# Reading a nanobody interface on a fungal lectin

The target, a fucose-specific lectin from Penicillium (possibly one domain of it): MKEESDNRSLEDEIVHPSTASSTIANGEILVVSEDINGANHGDVLISSATNPSKTVYQVTSNISINRRKPKLVLSHDGKLIAHLFHHWMTGYKIGVDRYGSGDESRMQWVELKRDGFATLKKSYSFDWNGRTYILARMRGENGHGTDSELNKGWRNYKVVEKDGEPVAIFTADASEKDKGILALRSGLDPDVKVFAVIAIMEWREVARRQRHTAGGVVS

The starting nanobody: QVQLVESGGGLVQAGGSLRLSCAASGSSISSLLMGWYRQAPGKQRDFLAVIAYIGVFDYADSVKGRFTISRDNAKNTAYLQMNSLKVEDTAVYYCAALTPSRGVYVYWGQGTQVTVSS

Co-folded model of the target and the binder:
Amino acid sequence: MKEESDNRSLEDEIVHPSTASSTIANGEILVVSEDINGANHGDVLISSATNPSKTVYQVTSNISINRRKPKLVLSHDGKLIAHLFHHWMTGYKIGVDRYGSGDESRMQWVELKRDGFATLKKSYSFDWNGRTYILARMRGENGHGTDSELNKGWRNYKVVEKDGEPVAIFTADASEKDKGILALRSGLDPDVKVFAVIAIMEWREVARRQRHTAGGVVS
Amino acid sequence: QVQLVESGGGLVQAGGSLRLSCAASGSSISSLLMGWYRQAPGKQRDFLAVIAYIGVFDYADSVKGRFTISRDNAKNTAYLQMNSLKVEDTAVYYCAALTPSRGVYVYWGQGTQVTVSS
Repeated sequence: MKEESDNRSLEDEIVHPSTASSTIANGEILVVSEDINGANHGDVLISSATNPSKTVYQVTSNISINRRKPKLVLSHDGKLIAHLFHHWMTGYKIGVDRYGSGDESRMQWVELKRDGFATLKKSYSFDWNGRTYILARMRGENGHGTDSELNKGWRNYKVVEKDGEPVAIFTADASEKDKGILALRSGLDPDVKVFAVIAIMEWREVARRQRHTAGGVVS
Repeated sequence: QVQLVESGGGLVQAGGSLRLSCAASGSSISSLLMGWYRQAPGKQRDFLAVIAYIGVFDYADSVKGRFTISRDNAKNTAYLQMNSLKVEDTAVYYCAALTPSRGVYVYWGQGTQVTVSS
């Protein structure tokens, strides 16, 4: 009967919508990996999954405590795309070089603010063009679980439009916790895309440094 | 060290279907980004489909609606279901696994030939 073949059909082999948000499922997929040519351990490359040899962004971290220098820089072929600075006590500001000018006076700026004492959940938000975006952990990736000693900064993050769907999801690699897959919703405002990427990369970098500080000697 | 072996290629009439398999060894695909590509004679290797371990996927415009990528973590195997095949789909089909490491490390399979006859 046809029902036996249907039981062995493609339903178990098809990616079910329940494993990912429908708004991001057909989005851009990027790979976050170690930059072996980078000056710092936190430096990464972000590459296209569809063309793995193509680097989309280089991410450079600044280990200096000088708050007048960018904490993270997002670049392509040596040209600035965006940079992120500490701002206030607990937040950041992010500048995007939309035209590739290198001129800080021509950048588009946004503040990434700590989400108003979201007491038990650490989150940040930024506002752009009348919309609010929230950087938060993915559900079920709470730091109170079994891996708390190995990954205190938690390794899975999302940027979501307030009262809306995910804009970006970072999922850490199982064995290389500060590396992984970055999925972006299709059709994003180009500035929102860049803001989301660098915000997620900052949180990834914070988690990476915390693991090295708490977990032992960095080699 | 990930090794990938494609199978399921062959000769098929236009309008037909084939399912390609990519058996992985050396690592679990549940933590890998798996993709399918193809290369016709004299052409560059073209992206077809990619699936991440969290269920995010993407397709090239030329195969949307005809091809479906999937994975079976228990069998450590990725699949490409190809329906409504056209002569233009004739190519060597490659499975790939992308791993974030020191740079992006890409494991390629050896390829499997798909030939679509009119």

The site combined strands and loops. In the starting design, the binder's CDR2 lay near target A25, I29 and T171, while CDR3 covered target V31 to I36 and P52. CDR1 and the framework reached target A49 and T50.

Nothing was measured in a lab: both the structures and the effects of substitutions were computed. Each round was compared with the template, the best design up to that point. Residues are numbered sequentially along each chain, without an antibody numbering scheme.

## CDR3 and the neighboring CDR2

Round 1 tried P100G+R102H, and predicted binding was much weaker. In CDR3, P100 had rested against target S33, D173, K179 and G180, and R102 against target E34 and I36. The variant could not be placed reliably. Glycine may have loosened a loop that proline had stiffened, though the histidine could also have been responsible.

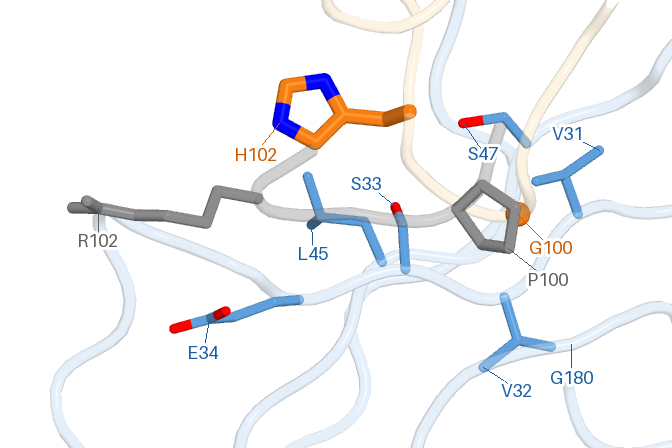
P100G+R102H near target S33, E34 and G180, with old side chains in gray, new ones in orange and target residues in blue. Each close-up shows one of several predicted models, with close polar atoms joined by dashes; the text goes by what most predictions agree on, which may be fewer bonds.

I54L+L98Y, in round 2, was expected to hurt badly. CDR2 position 54 moved from target T171 to L150. In CDR3, Y98 kept leucine's contacts with target A49 and P52, reached V31 and hydrogen-bonded to the A49 backbone. However, binder S101 and G103 lost their backbone hydrogen bonds to target E34, which may have outweighed those gains.

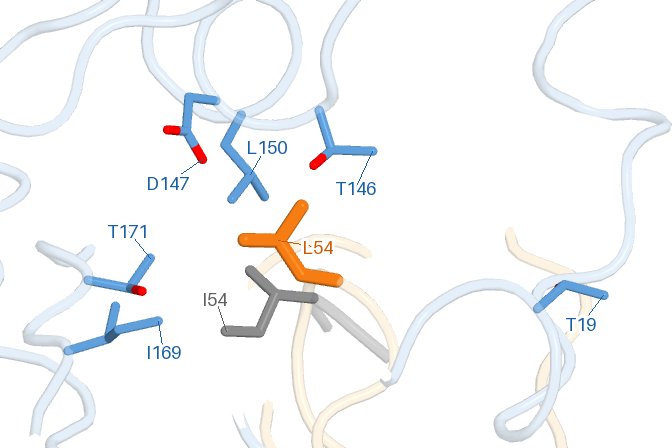
I54L beside target L150, I169 and T171.

Predicted binding also fell sharply with V50Q+R102G in round 3. V50 in CDR2 had only grazed target I29, and glycine removed the side chain that met target E34 and I36. No dependable complex emerged, so the cause remained unclear.

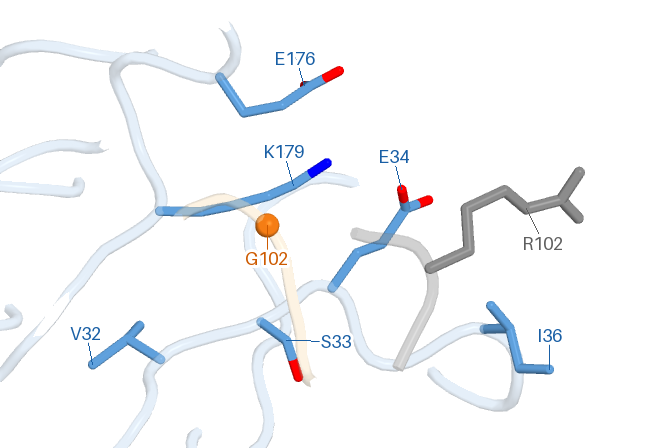
R102G near target E34 and I36, with the variant laid onto the earlier design's pose.

## CDR2 along the target's 23–27 segment

Round 4 made the single substitution F57V, which strengthened predicted binding. The phenylalanine had leaned on target A25 and N26. Valine gave up that packing but kept the backbone hydrogen bond to A25 and added one to target G27, while binder V56 reached target I24. Main-chain pairing apparently mattered more here than the ring. This became the template.

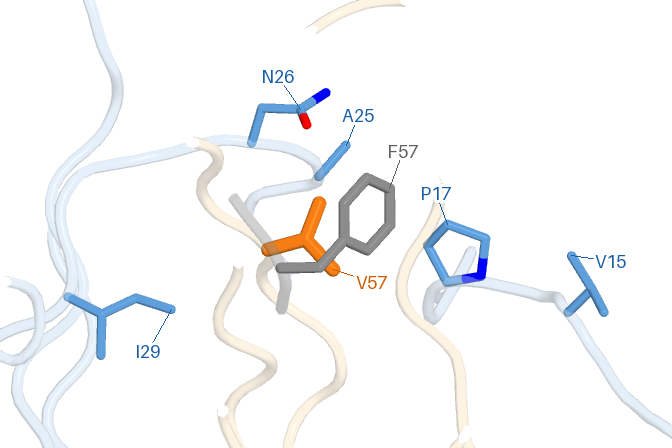
F57V beside target P17, A25 and N26.

S30R+V56T was expected to help in round 5. In CDR1, S30 had made no lasting contact, whereas arginine formed a salt bridge with target D147. T56 kept valine's contacts with target I24, I29 and A183, added N26 and G27, and hydrogen-bonded to the I24 backbone. Threonine is shaped like valine but carries a hydroxyl, which suits a spot lined by both hydrophobic side chains and backbone. Either substitution could have supplied the gain, and both were carried forward.

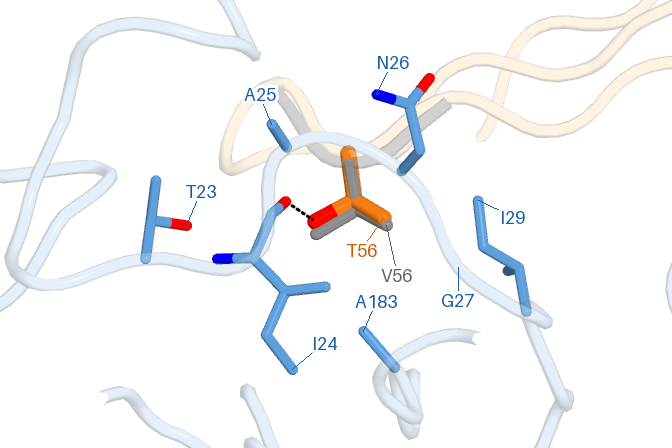
V56T among target I24, N26, G27, I29 and A183.

With T56L in round 6, predicted binding became far weaker. Leucine lost the hydrogen bond to target I24 and only brushed I24, A25, I29 and A183. Binder L33 and V50 also let go of target I29. The longer, purely hydrophobic side chain seemed to fit poorly enough to disturb its neighbors.

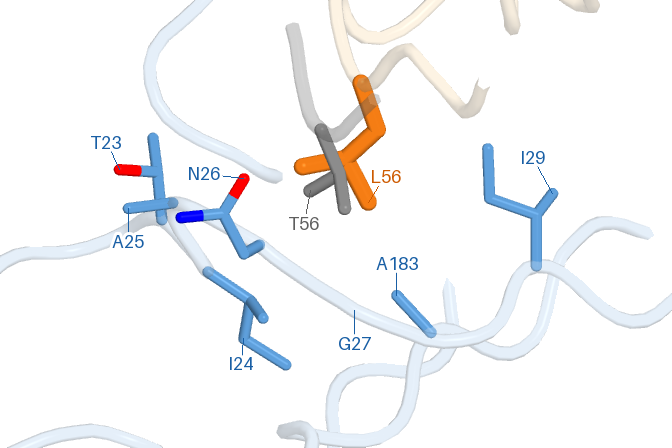
T56L near target I24, I29 and A183.

Round 7 combined Y53F+G55N+D58Y in CDR2 and was expected to hurt considerably. F53 kept target T171 but exchanged I181 for W154. N55, like the glycine, made only glancing contact, and Y58 loosened aspartate's contact with target G27. The binder shifted and T56 lost its hydrogen bond to target I24, a change that could not be traced to any one substitution.

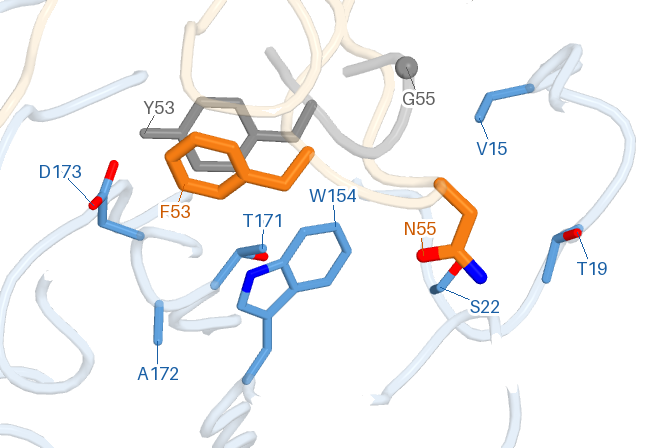
Y53F+G55N with target V15, T19, W154 and T171.

## Position 54 and the loops around it

R30S+I54F, in round 8, made predicted binding much weaker. Serine removed the salt bridge to target D147, and phenylalanine replaced an isoleucine that now sat against target H144 and I169. The binder's placement became uncertain, leaving the two effects entangled.

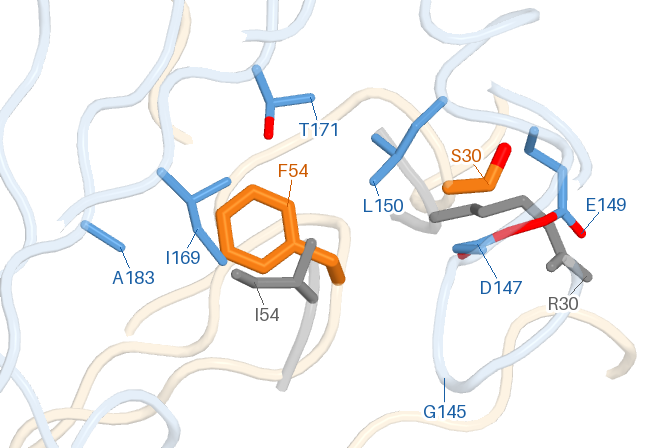
I54F+R30S near target D147, L150 and I169.

Round 9 introduced V57F+S101L+G103Y, and a large loss of binding was predicted. It restored the ring removed in round 4 and enlarged the CDR3 residues whose backbones bonded to target E34. No trustworthy arrangement was found. Glycine permits backbone angles that tyrosine disfavors, so a distorted CDR3 was one possible explanation.

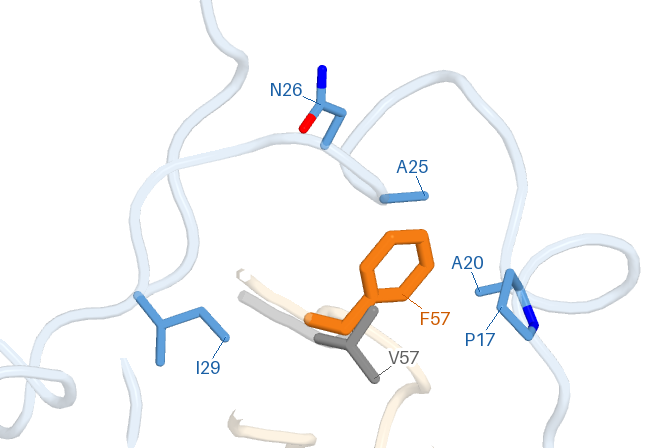
V57F beside target P17, A25 and N26.

In round 10, I54Q+S101F+R102F was likewise expected to do substantial harm. It put a polar amide where isoleucine had met target H144 and I169, and aromatic rings where CDR3 had met target E34 and I36. Those rings may have suited the acidic neighborhood poorly, but the complex was too uncertain to show it.

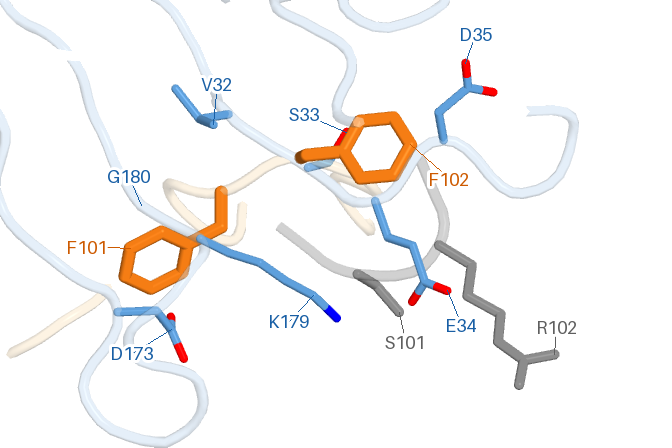
R102F+S101F near target S33, E34 and D35, with the variant laid onto the earlier design's pose.

Round 11 tested I54Y alone, and predicted binding dropped steeply. Tyrosine lay against target L150 and T171 instead of H144 and I169, and binder V50 lost target I29. Since leucine, phenylalanine and glutamine had also appeared only in weaker variants, the position probably favored isoleucine's particular shape over hydrophobicity alone.

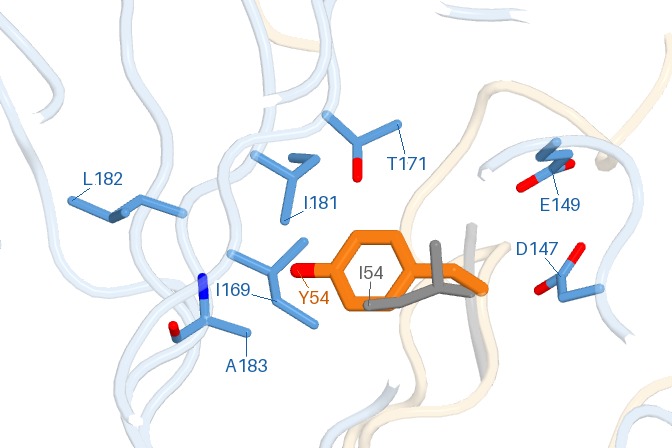
I54Y near target I169, T171 and I181.

I54Q+V57W+L98V gave far weaker predicted binding in round 12. Q54 moved to target I181, and V98 traded target A49 and P52 for V31. W57 kept the backbone bonds to target A25 and G27 and even added contacts, so bulk there did not itself prevent pairing. The binder nevertheless shifted, and its S101 lost the bond to target E34.

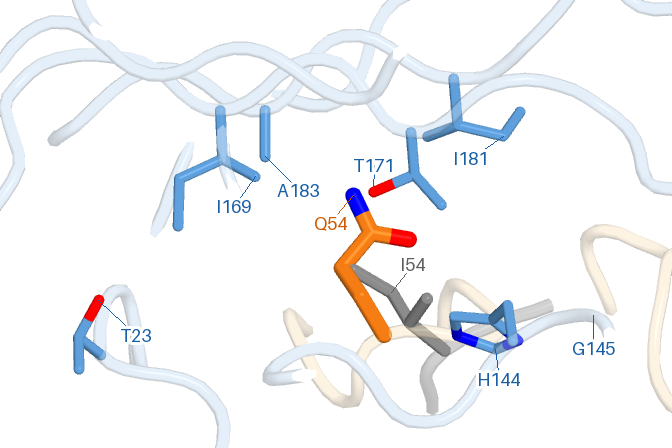
I54Q among target H144, I169 and I181.

## The surface around target I29

Round 13 paired G55A+T56I, which was expected to hurt greatly. A55 remained at the fringe of target A25. I56 retained target I29 and A183 but lost I24, N26 and G27, including the hydrogen bond. Binder V50 and I54 lost contacts too. This echoed T56L, although the added methyl at 55 may have contributed.

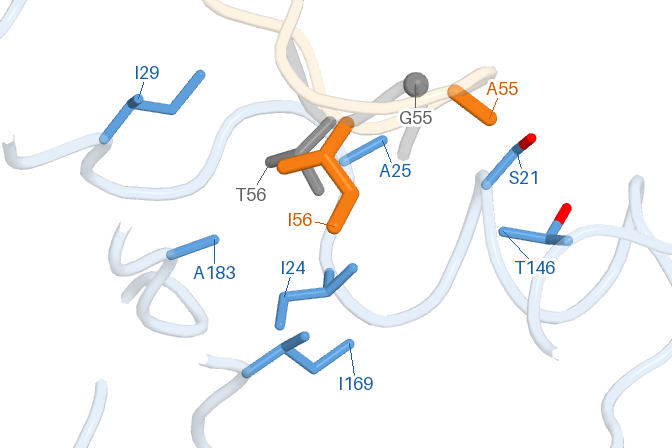
T56I+G55A near target I24, A25, I29 and A183.

Predicted binding was much weaker for L33F+V104I in round 14. L33 in CDR1 had touched target I29 and I181, and V104 in CDR3 had sat against target V31 and P52. Both replacements were larger, so crowding was plausible, but there was no reliable structure to confirm it.

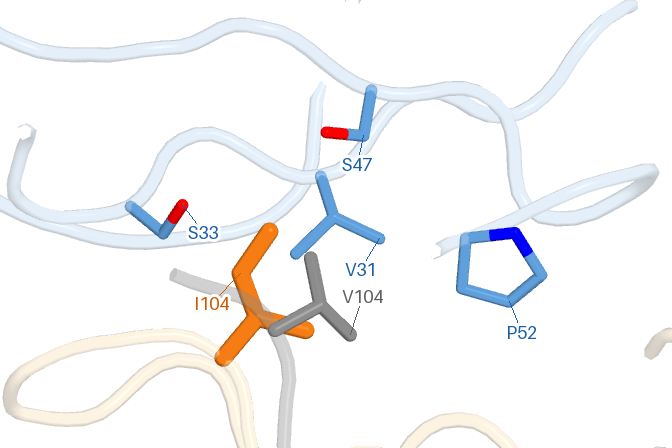
V104I near target V31 and P52, with the variant laid onto the earlier design's pose.

Round 15 brought S28N+L33A+V57A, and predicted binding was stronger. In CDR1, N28 hydrogen-bonded to target S175, where serine had had no steady partner, and A33 only skimmed target I29 and I181. A57 lost target P17 but preserved the backbone bonds to A25 and G27. The binder shifted: its R30 reached target W154 and its I54 backbone bonded to target T23, while its Y53 left target T171 and I181. Smaller side chains may have allowed this reseating, though no substitution was isolated. All three entered the template.

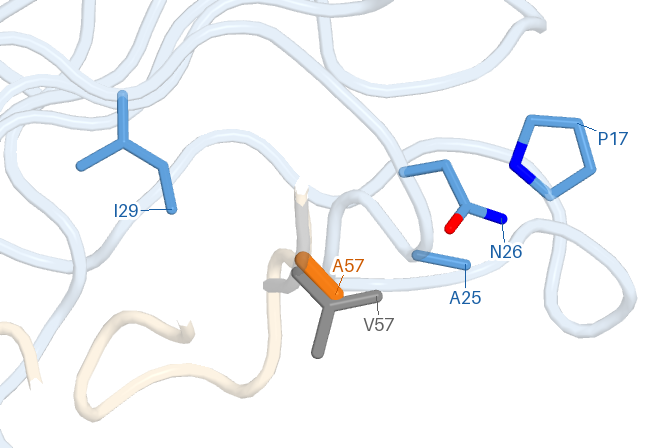
V57A beside target P17, A25 and N26.

D58E, in round 16, left predicted binding essentially unchanged. Aspartate had contacted target G27. The longer glutamate instead reached target E28 and T50 and hydrogen-bonded to the I29 backbone. The exchange brought no evident advantage, and the template kept D58.

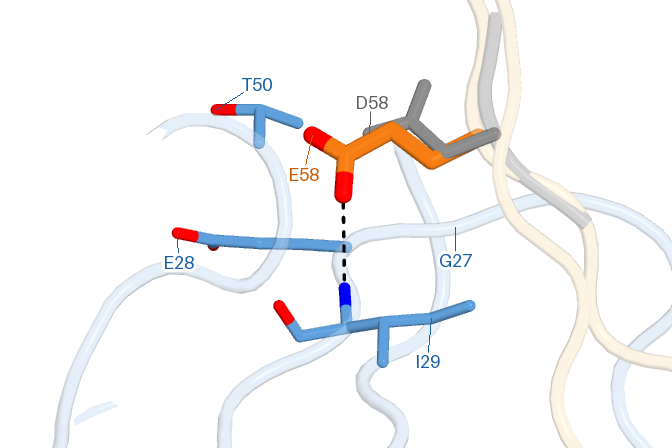
D58E with target G27, E28, I29 and T50.

## The whole interface

The best design came from round 15 and differed from the start by S28N+S30R+L33A+V56T+F57A. Its predicted binding was far stronger than the starting nanobody's, and its interface was modelled with confidence.

Its sequence: QVQLVESGGGLVQAGGSLRLSCAASGSNIRSLAMGWYRQAPGKQRDFLAVIAYIGTADYADSVKGRFTISRDNAKNTAYLQMNSLKVEDTAVYYCAALTPSRGVYVYWGQGTQVTVSS

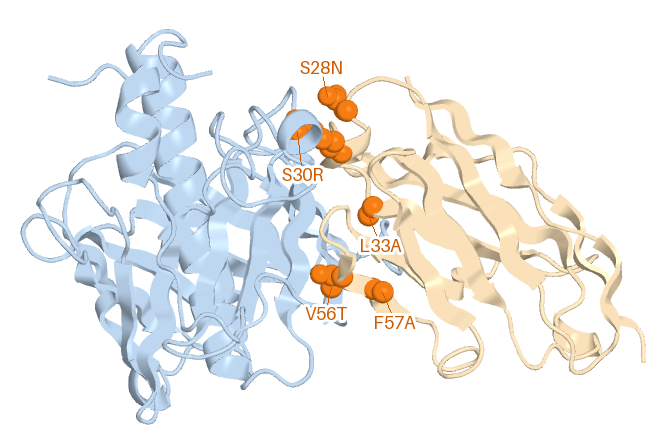
The final complex, with the target in pale blue, the binder in pale orange and side chains that differ from the start as orange spheres.

The predictions favored a binder that paired with the target's backbone in two places. CDR2 followed target T23 to G27, best served by a small residue at 57, threonine at 56 and isoleucine at 54, against target I169. CDR3 bonded to target E34 through S101 and G103, with R102 adding a salt bridge. Binder P100, L98, V104 and V106 covered the patch around target V31 and P52. These CDR3 residues were never changed singly, so their individual importance was less certain.

In CDR1, the favored combination was a small residue at 33, asparagine at 28 bonding to target S175, and arginine at 30, which ended up against target L150 and W154 rather than D147. Position 58 accepted either acidic residue. The predictions argued against aromatics at 54, larger hydrophobic residues at 56, and changes that disturbed the backbone pairing with target E34, even when they added contacts elsewhere.